# Nanobody substitutions at a helical surface of YgaV

Burying a nonpolar side chain tends to favor binding, while burying a charged one is costly unless a partner replaces the water it loses. A nanobody faces both situations at this largely helical site on YgaV, a putative HTH-type transcriptional regulator from Ferrimicrobium. The structures here are models, and every effect on binding is calculated rather than measured.

Target sequence: MENLEELRKEYELLVSVMCKALNEPKRLLILTLLGERPHTVSDLVEEIGSPQANISQHLAILRDRGLVKATREGTSVTYSLSHQQILTVIATLREVMHDEVGHKQRLFATYVDPTPDTEAS

Starting nanobody: QVQLQESGGGLVQPGGSLRLSCAASGFNLGIFSMSWVRQAPGEGREWVSSINLWLGRQYYDDSVKGRFTIARDNVKNTLYLLMDSLKSDDTAVYYCTTRFISSPPDEPPGVWGQGTQVTVSS

The predicted pose of the binder on its target:
């Protein structure tokens, strides 16, 4: 009971701090891009195609949760991952999702007449 | 765990072509990118080309752009380097490497193959 109560308290913290940061597709994409290399807000705007205010808001959420860090160099601010291991979390979730989606597709698949691929020139 | 084996090197005349292969065992989503790195005798290692498996992007050193093509066969878990218009200064041992998602971008590659020799001489 004592270990279970301590674990419940830890999970409350995990949910409120970490899981809320990860419940947004754009934030997952930002984390992935920052895993490849550091980016400025302008880099992320160009990559994602979202307004700068939206990107800045997502970065603030990630930064406040300790998942990204900002480094100022002159007039430029560059973002990077605080914890590279967050990509391992994302990879595991993707593996589970791919297994579950594939299973459901096999169980409930209906054959639709396949259209031959045509190439546009 | 992840093991890499290069093949396809050889002796070729200038202007010739080769296709290098890198067979990967233990492949999984934990691999973020794969790269080709080369080393000529008495010189340091030089990055040649990379493919990011999560982003689907290919990158090339300026010295090989337009001549080399990096590609991956998802079915065989094999990385390729198609080398065209080979020059004598392309002579080197070519290594296949991986970068894991757990590794920061400025860390050295985690896994290396044994290398395959490419020699371009007239």
């Amino acid at each position: 009971m004592e270990n279970l109560e301590e674990l419940r308290k830890e999970y409350e913290l995990l949910v409120s701090v970490m899981c809320k940061a990860l419940n947004e597709p754009k934030r997952l994409l930002i984390l992935t891009l920052l895993g490849e290399r550091p980016h400025t807000v302008s880099d992320l705007v160009e990559e994602i195609g979202s307004p700068q205010a939206n990107i800045s808001q997502h970065l603030a959420i990630l930064r406040d949760r300790g998942l990204v860090k900002a480094t100022r160099e002159g007039t430029s601010v560059t973002y990077s991952l605080s914890h590279q291991q967050i990509l391992t979390v994302i990879a595991t979730l993707r593996e589970v999702m791919h297994d579950e989606v594939g299973h459901k597709q096999r169980l409930f698949a209906t054959y639709v007449d396949p259209t031959p691929d045509t190439e546009a020139s | 765990q992840v093991q890499l084996q290069e093949s396809g090197g050889g002796l070729v005349q200038p202007g010739g072509s080769l296709r290098l292969s890198c067979a990967a065992s233990g492949f999984n989503l934990g691999i973020f990118s794969m790269s080709w790195v080369r080393q000529a005798p008495g010189e340091g290692r030089e990055w040649v080309s990379s493919i990011n498996l999560w982003l689907g992007r290919q990158y090339y050193d300026d010295s090989v752009k337009g001549r080399f093509t990096i590609a991956r066969d998802n079915v065989k878990n094999t990385l390729y380097l198609l080398m065209d218009s080979l020059k004598s200064d392309d002579t080197a041992v070519y290594y296949c490497t991986t970068r894991f998602i757990s590794s920061p971008p400025d860390e050295p590659p985690g896994v290396w193959g044994q290398g395959t020799q490419v020699t371009v001489s007239s």

Numbering is sequential along each chain and follows no antibody scheme. Each variant is made from, and compared with, the best design so far, called the incumbent.

## 1. N52H

Asn52, in the nanobody's CDR2, hydrogen-bonds to target Glu36. With histidine there, predicted binding is much weaker. The model cannot place this variant reliably, perhaps because the ring does not fit where the small amide does.

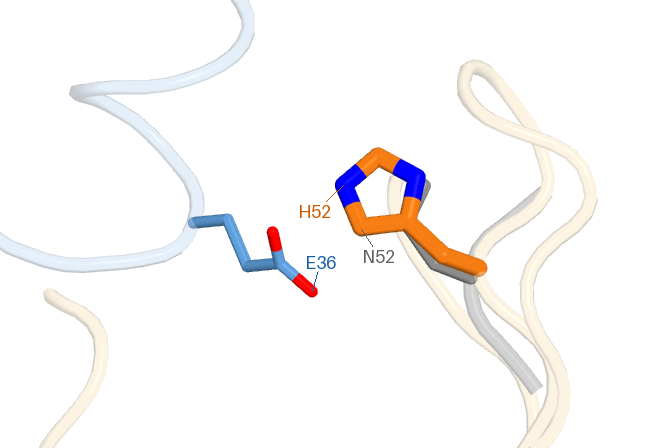
N52H beside target Glu36, with the old side chain gray, the new one orange and target residues blue. Throughout, dashed lines are the polar contacts of just the one model drawn; the text follows the consensus of the predictions, so the two can differ.

## 2. G30H

Gly30 in CDR1 has no consistent contact with the target. Histidine makes predicted binding stronger, and G30H is carried forward. The new side chain rests against target Ala91 and hydrogen-bonds to Glu95, so the gain probably comes from reaching helix surface that glycine cannot.

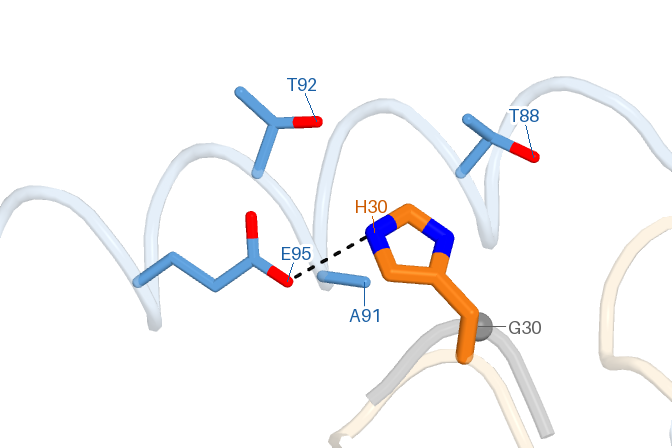
G30H with target Thr88, Ala91, Thr92 and Glu95.

## 3. I101S+S103Q

In CDR3, Ile101 lies against target Leu87 and Thr88, and both Ile101 and Ser103 hydrogen-bond through their backbones to target Gln84. Predicted binding is stronger, making this variant the incumbent.

Both backbone bonds persist, and Ser101 still touches Leu87 while now hydrogen-bonding to Thr88. Binder His30 and Pro104 gain contacts with target Thr92 and Gln84, respectively. Binder Arg99 loses its bond to the target Glu36 backbone, and Pro105 leaves target Arg37. The serine-threonine pairing may help, but neither substitution is tested alone.

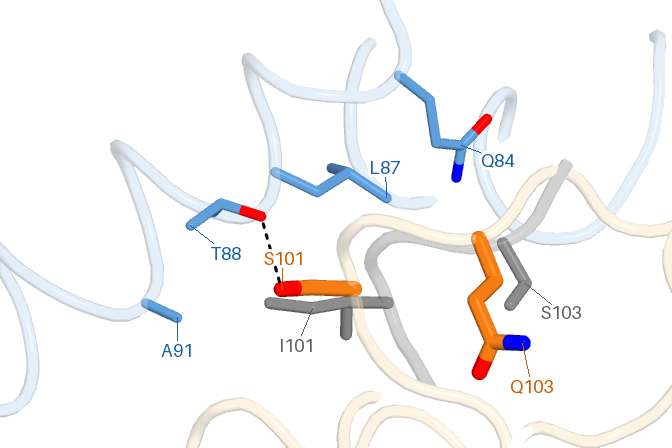
I101S+S103Q with target Gln84, Leu87, Thr88 and Ala91.

## 4. L29N+W54S

Leu29 in CDR1 contacts target Arg94, Glu95 and His98, while Trp54 in CDR2 covers target Thr32, Leu87, Ile90 and Ala91. Replacing both leaves predicted binding far weaker, with no dependable model of the complex. Lost nonpolar burial is a likely cause, though it cannot be assigned to either position.

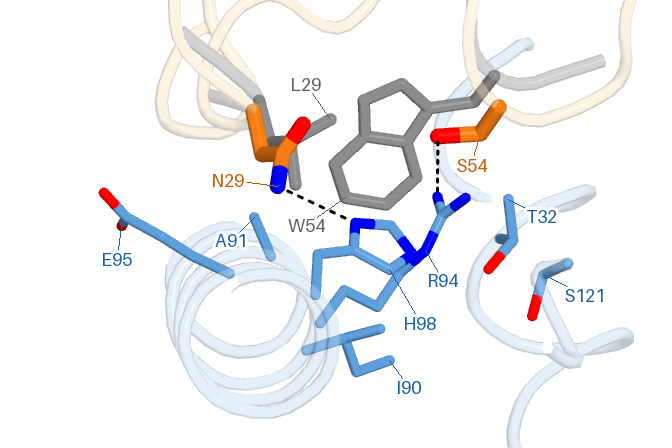
L29N+W54S with target residues including Thr32, Ile90, Ala91, Arg94, Glu95 and His98.

## 5. H30V+N52Y

Binder His30 touches target Thr88, Ala91 and Thr92 and hydrogen-bonds to Glu95; binder Asn52 bonds to target Glu36. This pair of substitutions greatly weakens predicted binding.

Val30 touches only Ala91, and Tyr52 leans on Glu36 without a hydrogen bond. Binder Tyr59 and Pro105 stop packing against Glu36, and Ser101 loses its backbone bond to target Gln84. Taking a hydrogen-bond partner from each glutamate plausibly contributes.

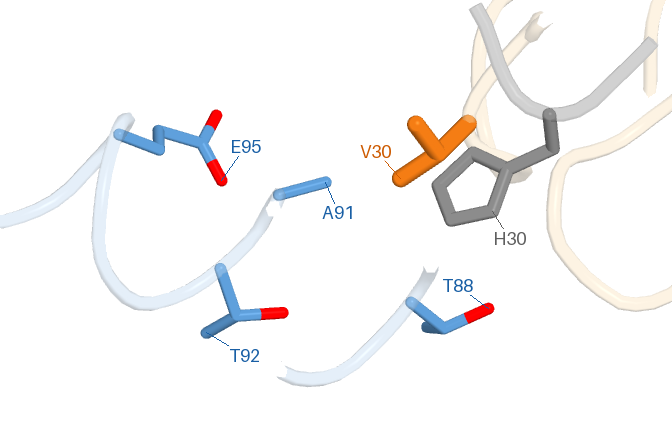
H30V with target Thr88, Ala91, Thr92 and Glu95.

## 6. L29S+W54L

Serine replaces binder Leu29, which meets target Arg94, Glu95 and His98, and leucine replaces Trp54 on the patch around target Leu87. Predicted binding is much weaker, and no clear binding arrangement emerges. Keeping position 54 hydrophobic is apparently insufficient, at least alongside Ser29.

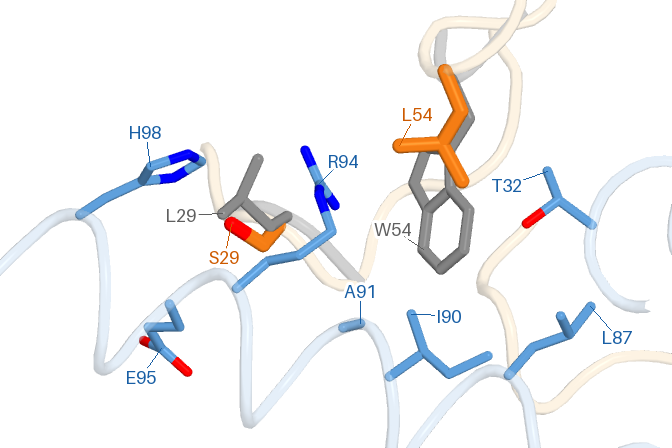
L29S+W54L with target Thr32, Leu87, Ile90, Ala91, Arg94, Glu95 and His98.

## 7. W54F

Binder Trp54, spanning target Thr32, Leu87, Ile90 and Ala91, becomes a smaller aromatic residue. The result is far weaker predicted binding.

Phe54 keeps the other contacts but misses Ile90. Binder Leu29 also loses target Arg94 and Glu95, and Ser101 its backbone bond to target Gln84. The larger indole may both fill the patch and seat the neighboring loops.

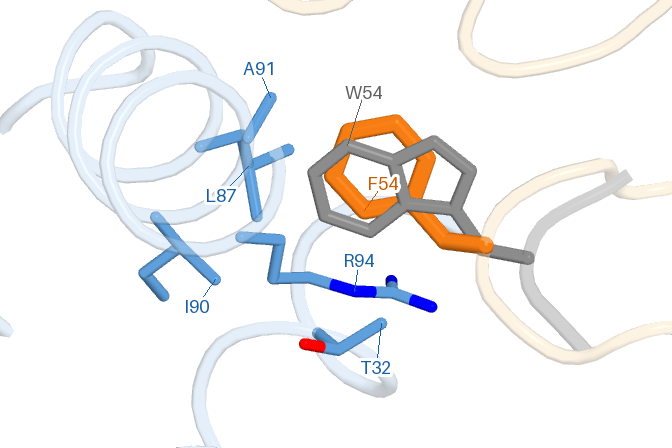
W54F with target Thr32, Leu87, Ile90, Ala91 and Arg94.

## 8. N52S+W54S

Serines replace binder Asn52, a hydrogen-bond partner of target Glu36, and Trp54, which covers the target's Leu87 patch. Predicted binding becomes much weaker. The complex is too uncertain to read contacts from, but serine may be too short for either role.

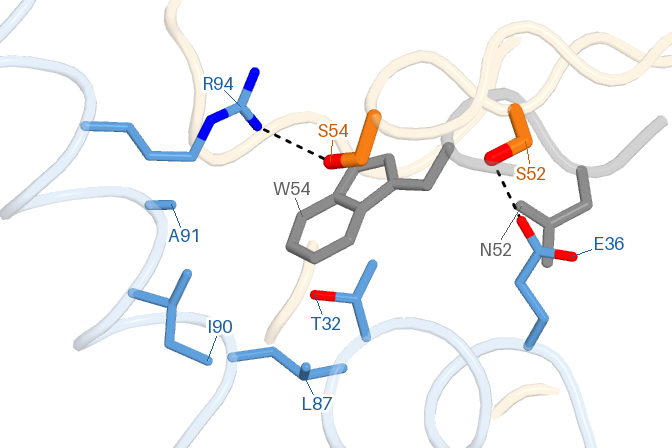
N52S+W54S with target Thr32, Glu36, Leu87, Ile90, Ala91 and Arg94.

## 9. H30G+W54L

Binder His30, bonded to target Glu95, returns to glycine, while Trp54, against target Leu87 and Ile90, becomes leucine. Predicted binding is far weaker, and the nanobody has no well-defined placement. Undoing the gain of variant 2 probably costs something, and removing the indole may add to it.

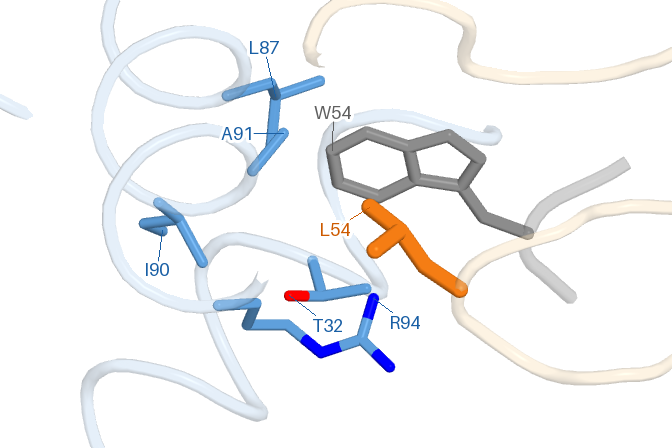
W54L with target Thr32, Leu87, Ile90, Ala91 and Arg94.

## 10. W54Q

Glutamine puts a flexible amide where binder Trp54 meets target Thr32, Leu87, Ile90 and Ala91. It sharply weakens predicted binding.

The nanobody shifts, with Gln54 hydrogen-bonding to the backbone of target Leu87 and, through its own backbone, to target Arg94. Binder Leu29 and Ser101 lose the same contacts as in variant 7. The new hydrogen bonds seem a poor exchange for broad ring packing.

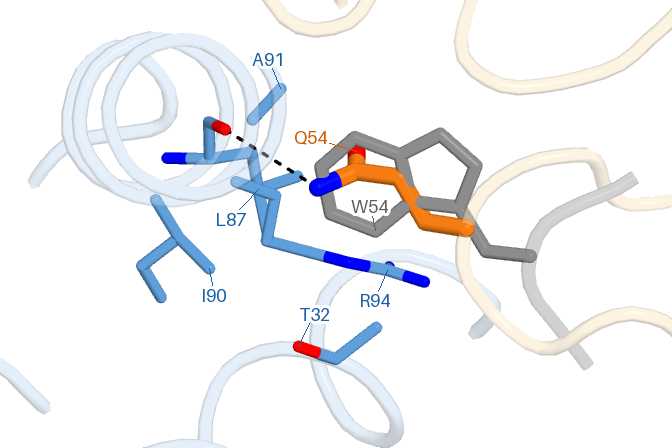
W54Q with target Thr32, Leu87, Ile90, Ala91 and Arg94.

## 11. Y59G

Tyr59 in CDR2 lies against target Glu36 and hydrogen-bonds to it. Predicted binding is about the same with glycine, so the incumbent keeps Tyr59. Gly59 makes no lasting contact, but binder Arg57 gains a salt bridge to Glu36, which may compensate.

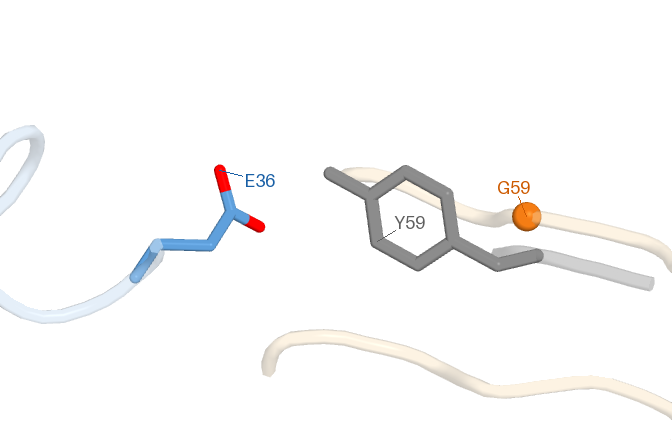
Y59G with target Glu36.

## 12. L55H

Leu55 in CDR2 nestles against target Thr32, Leu33 and Glu36. Histidine gives much weaker predicted binding and no trustworthy bound structure. A flat, polar ring is probably a poor match for a spot occupied by a branched hydrocarbon.

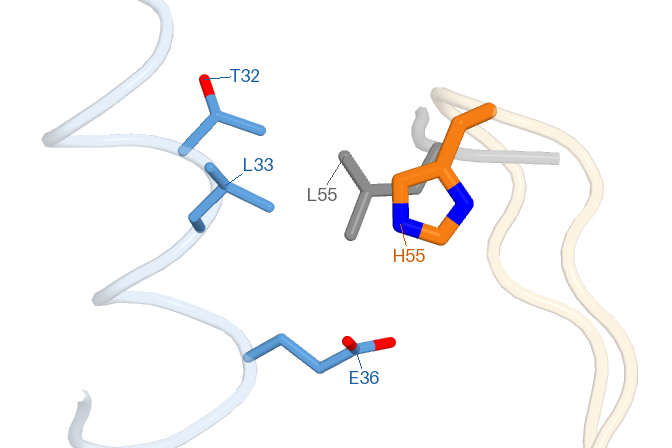
L55H laid onto the incumbent's pose, with target Thr32, Leu33 and Glu36.

## 13. L55P+R57Y

Binder Leu55 contacts target Thr32, Leu33 and Glu36, and binder Arg57 forms a salt bridge with target Glu47. With both replaced, predicted binding is far weaker and the docking is uncertain. Proline could distort CDR2, and tyrosine lacks the positive charge; either or both may be responsible.

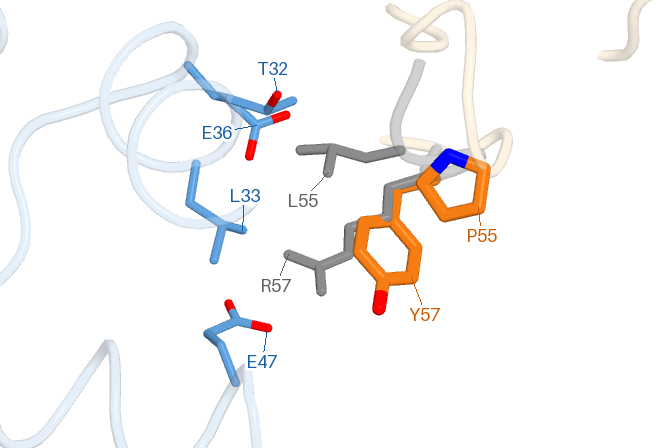
L55P+R57Y laid onto the incumbent's pose, with target Thr32, Leu33, Glu36 and Glu47.

## 14. R57K

Binder Arg57, paired with target Glu47, is exchanged for another positive residue. Predicted binding is stronger, and R57K joins the incumbent. Lys57 makes the same salt bridge, so the contacts do not explain the gain.

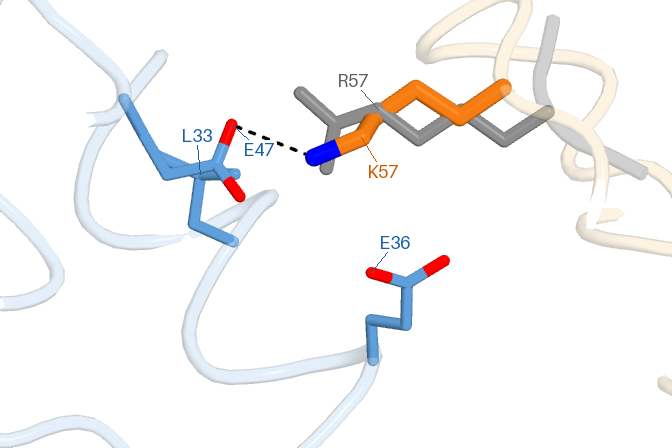
R57K with target Leu33, Glu36 and Glu47.

## 15. F32H

Phe32 in CDR1 sits against target Thr32, Gly35, Glu36 and Leu87. Predicted binding is much weaker with histidine. His32 only grazes those residues, binder Leu55 loses target Glu36, and binder Arg99 loses its bond to the target Gly35 backbone. The smaller, more polar ring likely leaves this space underfilled.

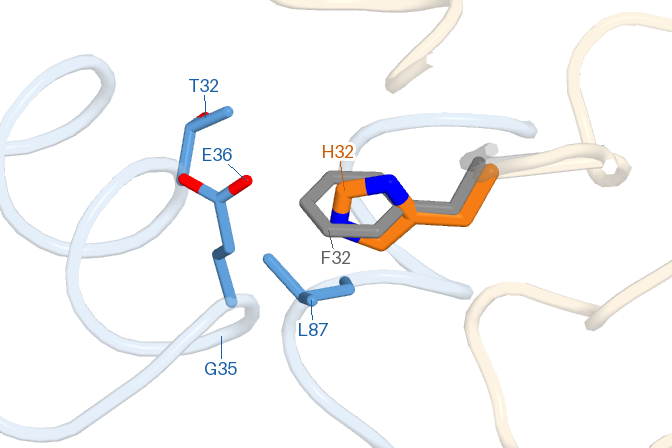
F32H with target Thr32, Gly35, Glu36 and Leu87.

## 16. P104T

Pro104 in CDR3 touches target Gln84. Threonine leaves predicted binding essentially unchanged, and the incumbent stays. Thr104 makes the same contact, suggesting that the proline ring is not needed for it.

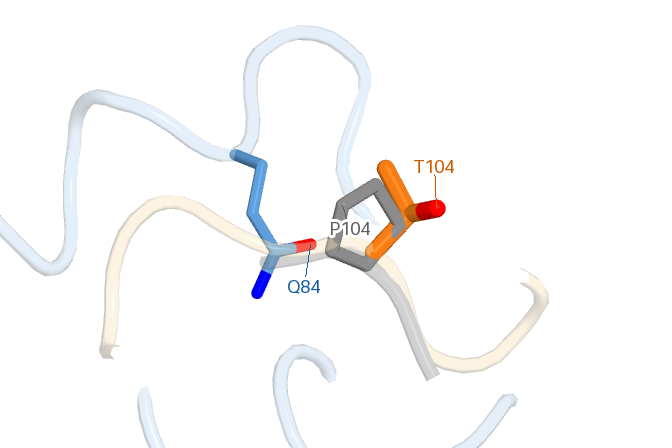
P104T with target Gln84.

## 17. W54L

Here leucine replaces binder Trp54, against target Thr32, Leu87, Ile90 and Ala91, with no accompanying substitution. Predicted binding is far weaker, and the model finds no convincing complex. Leucine presumably covers too little of the patch, which could by itself account for variants 6 and 9.

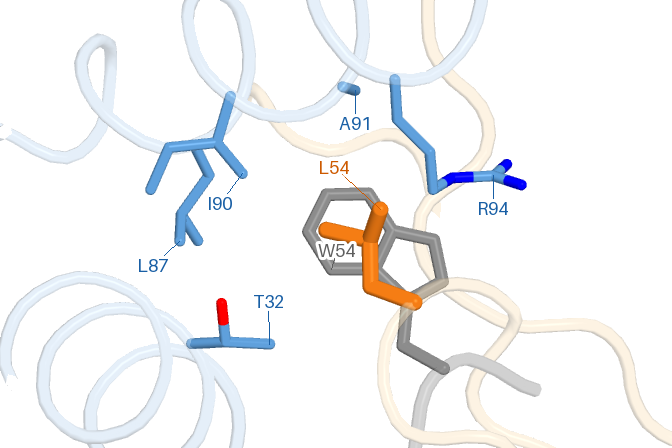
W54L with target Thr32, Leu87, Ile90, Ala91 and Arg94.

## What the predictions favor

The best design is variant 14, which carries G30H+R57K+I101S+S103Q. Its predicted binding is much stronger than that of the starting nanobody, and its interface is modelled with moderate confidence.

Final nanobody: QVQLQESGGGLVQPGGSLRLSCAASGFNLHIFSMSWVRQAPGEGREWVSSINLWLGKQYYDDSVKGRFTIARDNVKNTLYLLMDSLKSDDTAVYYCTTRFSSQPPDEPPGVWGQGTQVTVSS

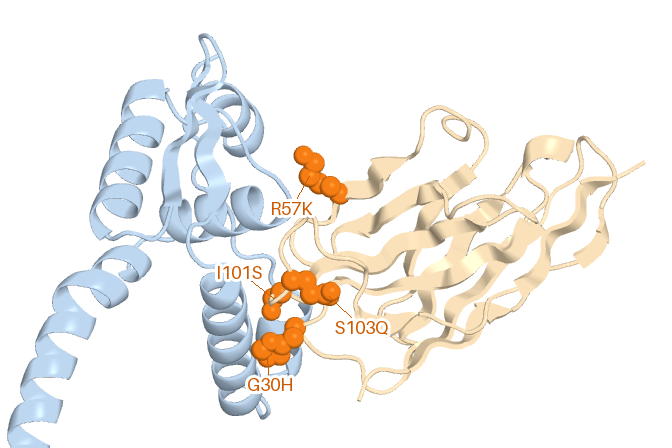
The final complex, with the target pale blue, the nanobody pale orange and side chains that differ from the start as orange spheres.

The predictions favor a nonpolar core of binder Phe32, Trp54 and Leu55 over target Thr32, Leu33, Leu87, Ile90 and Ala91. At position 54, phenylalanine, leucine and glutamine each fall far short of tryptophan. Binder Leu29 extends the packing, although its contribution is never isolated.

Around that core, they favor partners for the target's glutamates: histidine at binder position 30 for Glu95, a compact asparagine at 52 for Glu36, and lysine over arginine at 57 for Glu47. In CDR3, Ser101 and Gln103 are favored as a pair, in a loop that hydrogen-bonds to target Gln84 and Thr88. Binder positions 59 and 104 each tolerate the one replacement tried.

The substitutions to avoid, by these predictions, are those that shrink the core side chains or make them polar, and those that put a bulky ring at binder position 52.